# Tuning a nanobody against a bacterial DUF1330 domain-containing protein

Target sequence: MLLGCLTSIFEVIHISIKTEKNLEETKKVPKGYWINHVEEIIDQEAFNRYVTKVNALIERGEFKMIAIGPVAKTQIGAKDMQFAAVAEFETFEKAMSFKSHPDYIDALNELGADEIMSVKRTSCVVSG

Starting nanobody (VHH) sequence: EVQLVESGGGLVQAGGSLRLSCVASGITSGLFFMAWYRQPPGNERDWVATIAFTLKTYADSVKGRFTVSRDNAKNTLYLQMNSLEPEDTATYYCWDLLRNIWGQGTLVTVSS

Predicted complex (target, then binder):
Amino acid sequence: MLLGCLTSIFEVIHISIKTEKNLEETKKVPKGYWINHVEEIIDQEAFNRYVTKVNALIERGEFKMIAIGPVAKTQIGAKDMQFAAVAEFETFEKAMSFKSHPDYIDALNELGADEIMSVKRTSCVVSG
Amino acid sequence: EVQLVESGGGLVQAGGSLRLSCVASGITSGLFFMAWYRQPPGNERDWVATIAFTLKTYADSVKGRFTVSRDNAKNTLYLQMNSLEPEDTATYYCWDLLRNIWGQGTLVTVSS
Repeated sequence: MLLGCLTSIFEVIHISIKTEKNLEETKKVPKGYWINHVEEIIDQEAFNRYVTKVNALIERGEFKMIAIGPVAKTQIGAKDMQFAAVAEFETFEKAMSFKSHPDYIDALNELGADEIMSVKRTSCVVSG
Repeated sequence: EVQLVESGGGLVQAGGSLRLSCVASGITSGLFFMAWYRQPPGNERDWVATIAFTLKTYADSVKGRFTVSRDNAKNTLYLQMNSLEPEDTATYYCWDLLRNIWGQGTLVTVSS
């Protein structure tokens, strides 16, 4: 086996390692999730206006709902929740920052200066 | 006050199609959390389909045959039912999940 053949083998291994590393980096961009629970809707019309604006954000692809609906069963907890939703963002960074997005703030304004006057809910962000 | 009225039910032969409508009145915003249920004669209400924002989900028994959709300009929820089977015979109800309001129902009868 000539020295040129050994050099080519090393170059192929190096290219393969670089390609696998690039694929791993691409696959490691985590999604982000908002996990939301609604305890009570106090002002139904304000909440409906909020939901209308949230719908526009979903339709243009800012995030998507992957689970949403009335709570079928409370397994453990001090409070019964009425609705729950899981929103999926393409990246964890987007999920962490989206509450400050101007168009989401515009939707939040429908709930009033003090949101608790319109809806009682919890929301948290987790990484995928 | 929000009210839901279903229509479009009737008698159809097996293999046929129907489109049900659920028209909402008294609303000031869109129909974003809506579902179709059905009650076969002598049985409990069964879930058929849900539309929540852009998310549509279906019971296994209707998946691929039924399609839920919404027209916000008309405040109307639709259920397109294709390849109907005698087992689809039921009274069909729409439900606004957020407001917890049901329609009165529309009867669908599928004959063999």

The site combined a helical face of the target, spanning Q44 to E59, with a strand surface that included M65 to P70 and F83. Numbering is sequential along each chain and follows no antibody scheme. All structures and binding effects were computed rather than measured, and may be mistaken.

In the starting binder, CDR1 lay mostly against the helical face, while F53 of CDR2 bridged both surfaces. In CDR3, W95 and L97 met target P70, and L98 met target F47. Each trial was built on and compared with the best design so far, called the template. Mutations always refer to the binder.

## CDR2 between helix and strand

In trial 1, with A52N, the predicted affinity of the binder for the target fell sharply. A52 had only grazed target I68, and the variant could not be placed reliably. A polar amide may have been unwelcome beside that hydrophobic side chain.

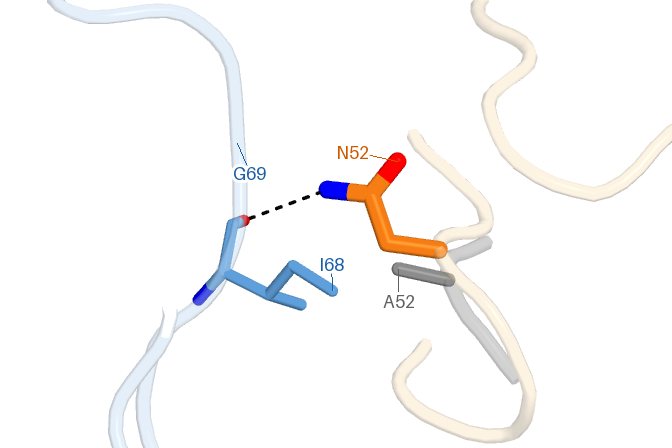
A52N near target I68 and G69, with the old side chain in gray, the new one in orange and target residues in blue. Throughout, dashed lines are the polar contacts of just the one model drawn; the text goes by what most predictions agree on, which may be fewer bonds.

The trial 2 variant, T54D, was predicted to be affinity-preserving. Aspartate kept the threonine's contact with target I58, reached K64 and hydrogen-bonded to the M65 backbone, while binder L55 also met M65. The cost of stripping water from a carboxylate may have offset these additions, and the template stayed unchanged.

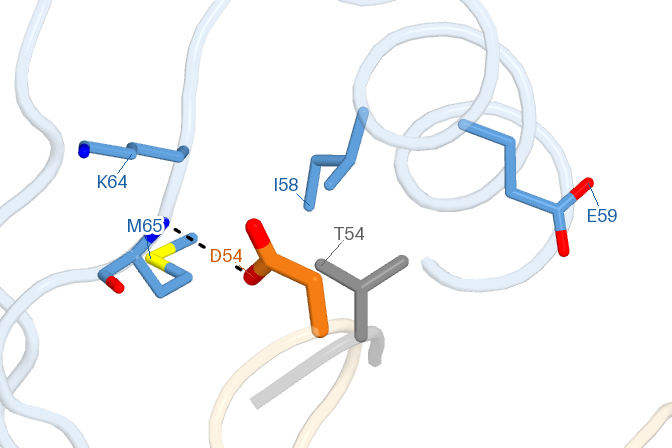
T54D beside target I58, E59, K64 and M65.

Trial 3 modeled F53M, which appeared to impair binding. The phenyl ring had nestled among target V51, V54, N55, I58, M65 and I68. Methionine lost M65, and new contacts elsewhere did not compensate. A flexible chain probably filled this largely hydrophobic patch less well than a broad ring, and F53 stayed.

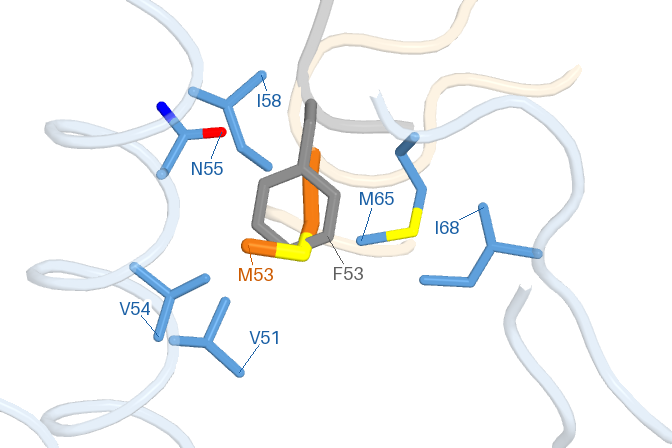
F53M among target V51, V54, N55, I58, M65 and I68.

## CDR3 across both surfaces

In trial 4, the predicted affinity conferred by R99N exceeded that of the template. Arginine had merely brushed target Q44 and N48, whereas asparagine formed a hydrogen bond with N48. A short amide can both donate and accept such bonds, which plausibly suited these amide neighbors. R99N was carried forward.

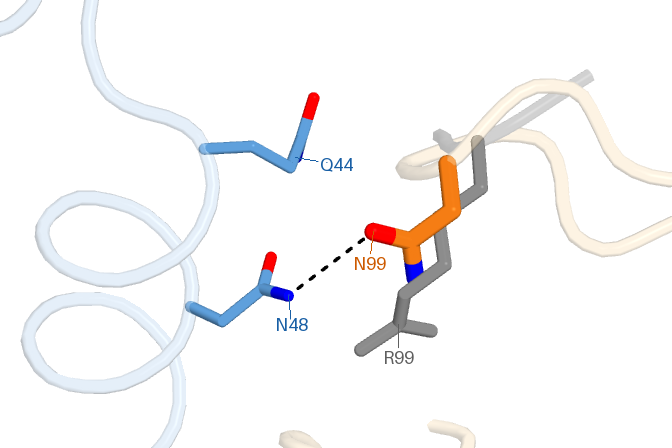
R99N beside target Q44 and N48.

With L97F in trial 5, the computed affinity rose. Leucine had rested on target P70, and phenylalanine extended that contact to G69 and F83. Binder F33 meanwhile gave up those same residues and gained target V51. The flat ring likely made a better cover for this surface of glycine, proline and phenylalanine. L97F joined R99N in the template.

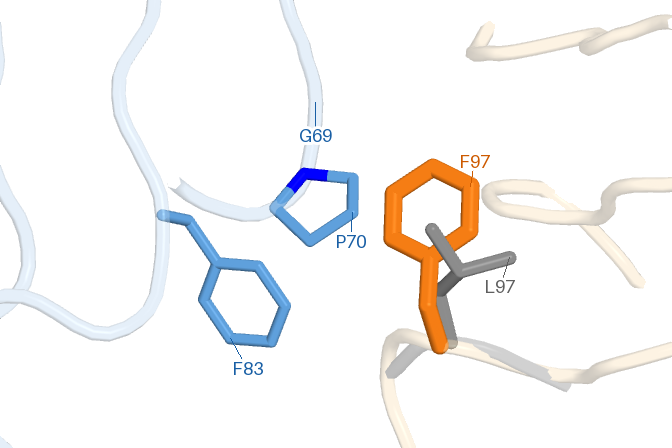
L97F against target G69, P70 and F83.

## The aromatic contacts and the CDR1 edge

The trial 6 variant, F53W, was predicted to be strongly affinity-lowering. Phenylalanine had spanned the patch from target V51 to I68, but the tryptophan variant yielded no dependable bound structure. The larger ring may have been hard to accommodate with the surrounding binder residues as they stood. The template was retained.

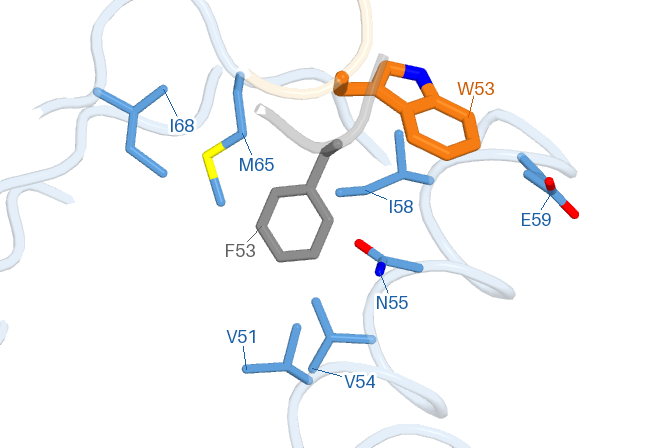
F53W with target V51, V54, N55, I58, M65 and I68.

Trial 7 modeled W95A, and it appeared to weaken binding. Tryptophan had lain against target P70, whereas alanine made no lasting contact, and binder L98 also lost target N48. Aromatic rings pair well with proline, and this one may have braced the loop too. W95 remained.

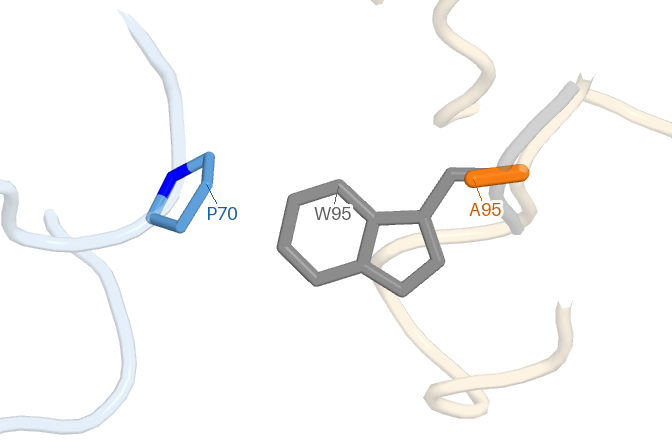
W95A beside target P70.

In trial 8, the expected affinity conferred by S29D roughly equaled that of the template. Serine and aspartate both leaned on target N48, so the added charge seemed to find no useful partner. The mutation was not adopted.

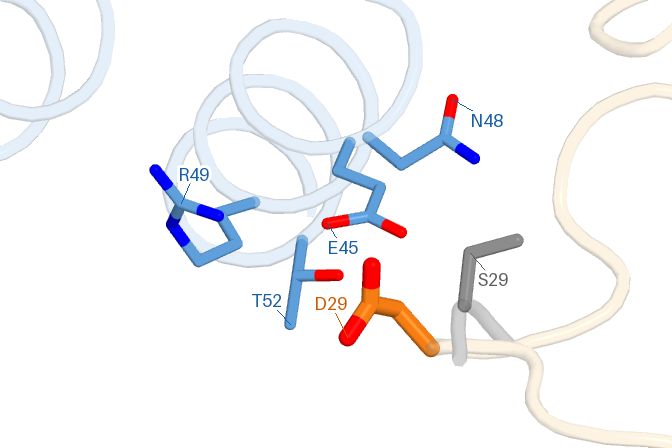
S29D near target E45, N48, R49 and T52.

## The loops in combination

Trial 9 combined A52F, T54N, T57D and N99R, and the predicted affinity fell. F52 extended the alanine's contact with target I68 to G69 and P70, N54 hydrogen-bonded to the target M65 backbone, and binder position 57 still made no stable contact.

CDR3, however, lost ground. In this template N99 hydrogen-bonded to both target Q44 and N48, and arginine kept neither bond. Binder W95 also lost target P70, and binder F97 lost target G69. F52 may have competed with CDR3 for the same surface, but no single mutation could be blamed. None was kept.

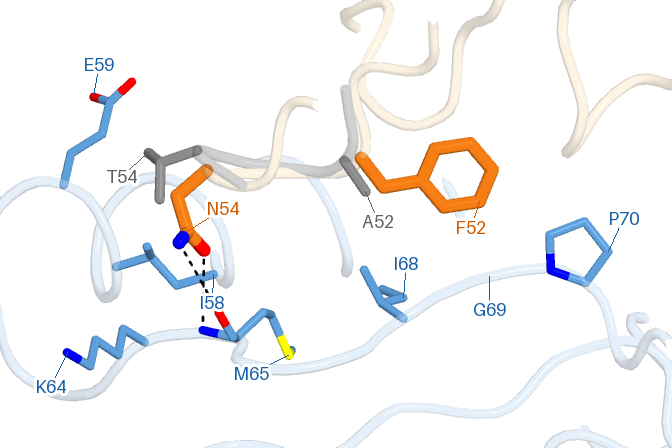
A52F and T54N with target I58, M65, I68, G69 and P70.

The trial 10 variant, carrying F32L, F53M, F97Y and N99L, was computed to be strongly affinity-lowering. L32 lost target T52, M53 lost target M65, and Y97 lost target G69. L99 touched target Q44 but could not replace the asparagine's hydrogen bonds. Binder A52, L55 and W95 also shed contacts, although L98 gained target F83. Only F53M had been tried alone, so the loss could not be apportioned, and the set was dropped.

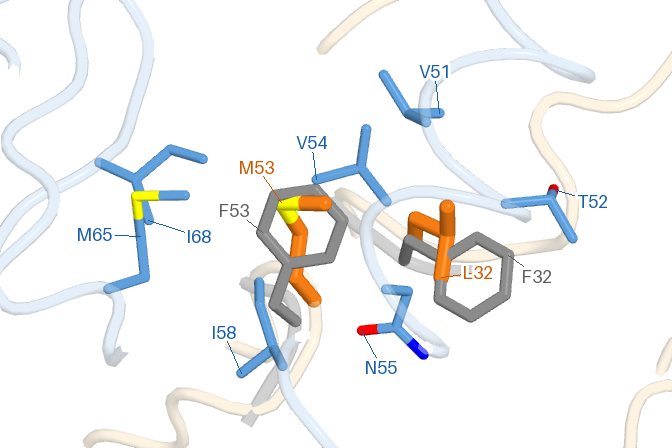
F53M and F32L with target V51, T52, N55, I58 and M65.

Trial 11 modeled A52R, T54D, T57N and N99R together, and they appeared to impair binding severely. R52 added a hydrogen bond to the target I68 backbone, but neither D54 nor N57 engaged the target steadily. R99 forfeited the bonds to target Q44 and N48, and the binder L98 backbone lost its own bond to Q44. Binder F53 and L55 lost target V54 and A67, respectively. These scattered losses probably outweighed the new bond, and the template stood.

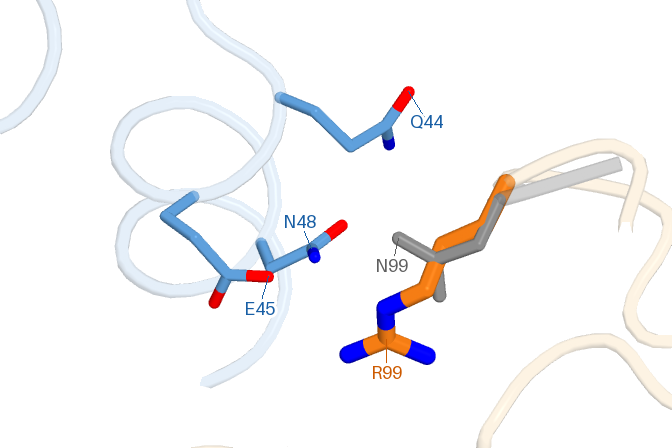
N99R near target Q44, E45 and N48.

## The amide pair and the hydrophobic patch

In trial 12, the predicted affinity conferred by N99S trailed far behind that of the template. Serine only skimmed target Q44 and lost the hydrogen bonds to Q44 and N48. Although polar, it was probably too short to stand in for asparagine, and it was discarded.

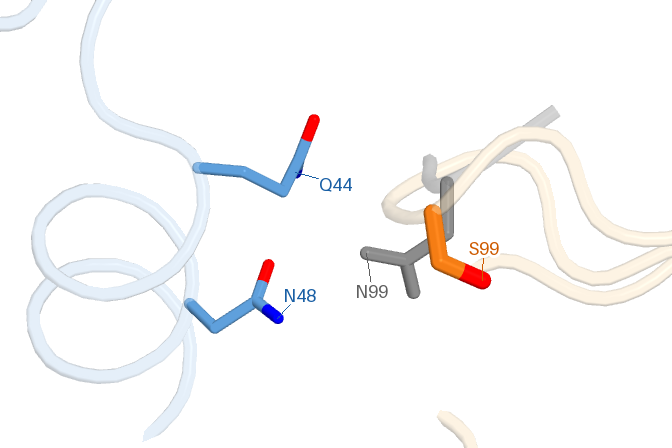
N99S beside target Q44 and N48.

With L55E in trial 13, the modeled affinity dropped. Leucine had lain along target M65, I66, A67 and I68, while glutamate held only M65. This nonpolar stretch presumably offered little to a charged group that favors water. L55 was retained.

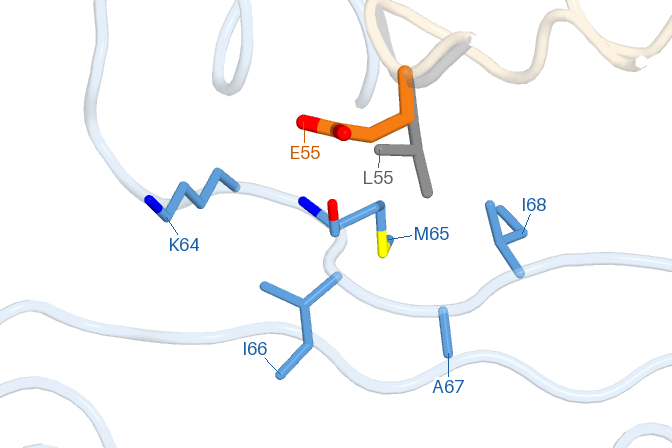
L55E along target K64 to I68.

The trial 14 variant, F53K, was predicted to be strongly affinity-lowering. No trustworthy complex emerged, so its contacts could not be read. Lysine likely brought an unpaired charge to the place where the ring had covered target V51, V54, I58, M65 and I68. The template did not change.

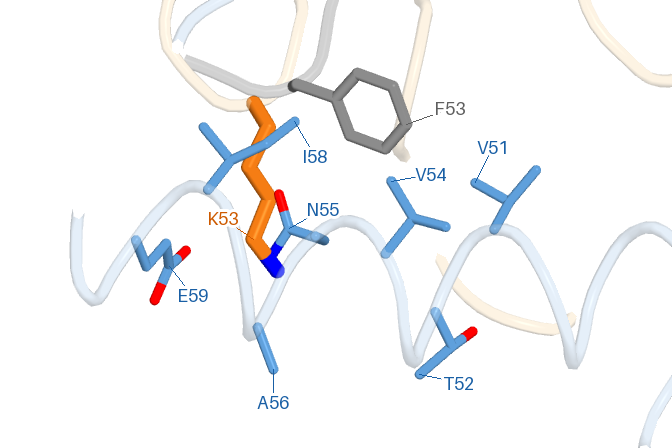
F53K laid onto the template's pose, near target V51, V54, N55, I58 and E59.

Trial 15 modeled N99Y, which appeared to impair binding greatly. Tyrosine still hydrogen-bonded to target N48 but only rested against Q44. Binder L98 lost target N48 and V51, and binder F33 also lost V51. The bulky ring may have displaced its neighbors, suggesting that a bond to N48 was not enough by itself. Tyrosine was not adopted.

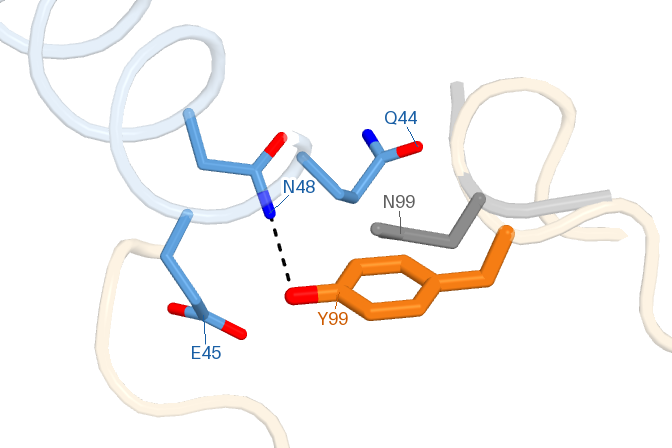
N99Y near target Q44, E45 and N48.

## Along the helical face

In trial 16, the predicted affinity conferred by S29D, F53W, T54L and N99R together exceeded that of the template. D29 kept target N48 and gained a hydrogen bond to T52, despite sitting near the like charge of E45. W53 preserved the phenylalanine's contacts and added a hydrogen bond to the target V51 backbone, something an indole NH can offer and a phenyl ring cannot. L54 settled against target I58 and E59, which threonine had scarcely reached. R99 again made only glancing contact with target Q44 and N48.

Alone, S29D had been predicted to be neutral and F53W very damaging, while N99R reversed an earlier gain. Leucine may have helped seat the adjacent tryptophan, but T54L was never tried separately, so the credit belonged to the combination. The whole set was carried forward.

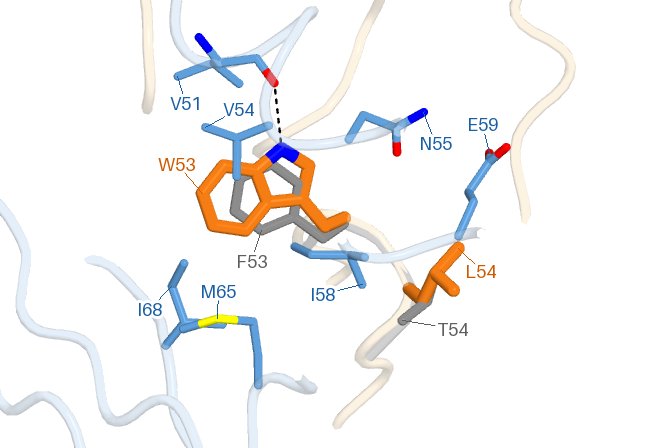
F53W and T54L with target V51, V54, N55, I58, E59, M65 and I68.

## The whole interface

The trial 16 design was the best overall, with a confidently modeled interface and far better predicted binding than the start. It carried S29D, F53W, T54L and L97F, with position 99 back at its original arginine.

Final sequence: EVQLVESGGGLVQAGGSLRLSCVASGITDGLFFMAWYRQPPGNERDWVATIAWLLKTYADSVKGRFTVSRDNAKNTLYLQMNSLEPEDTATYYCWDFLRNIWGQGTLVTVSS

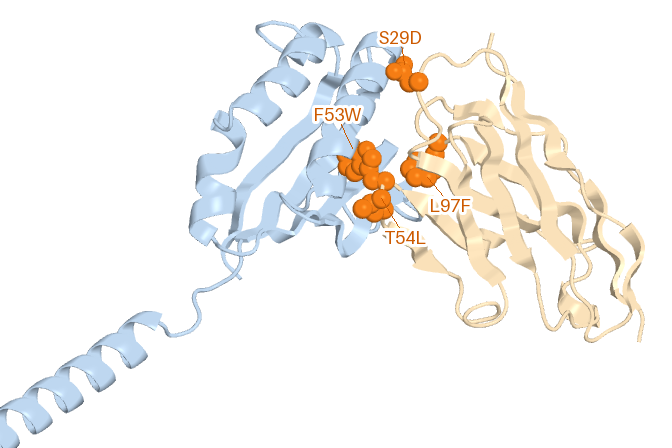
The final complex, with the target in pale blue, the binder in pale orange and side chains that differ from the start as orange spheres.

The predictions favored a hydrophobic binder surface bridging the target's helical and strand faces. Binder position 53 called for an aromatic ring, either phenylalanine or, only with its accompanying mutations, tryptophan. That combination placed leucine at 54 against target I58 and aspartate at 29 within reach of target T52. Leucine at 55 suited the nonpolar strand, and binder W95 and F97 suited the area around target P70. Binder F32, F33 and L98 supplied further packing, though none was mutated alone.

Among single changes at binder position 99, the predictions preferred asparagine, although arginine was tolerated in the best combination. They disfavored serine or tyrosine there, along with asparagine at 52, methionine or lysine at 53, glutamate at 55 and alanine at 95. Overall, they favored keeping charge off the hydrophobic patch and adding hydrogen bonds only where the surrounding packing stayed intact.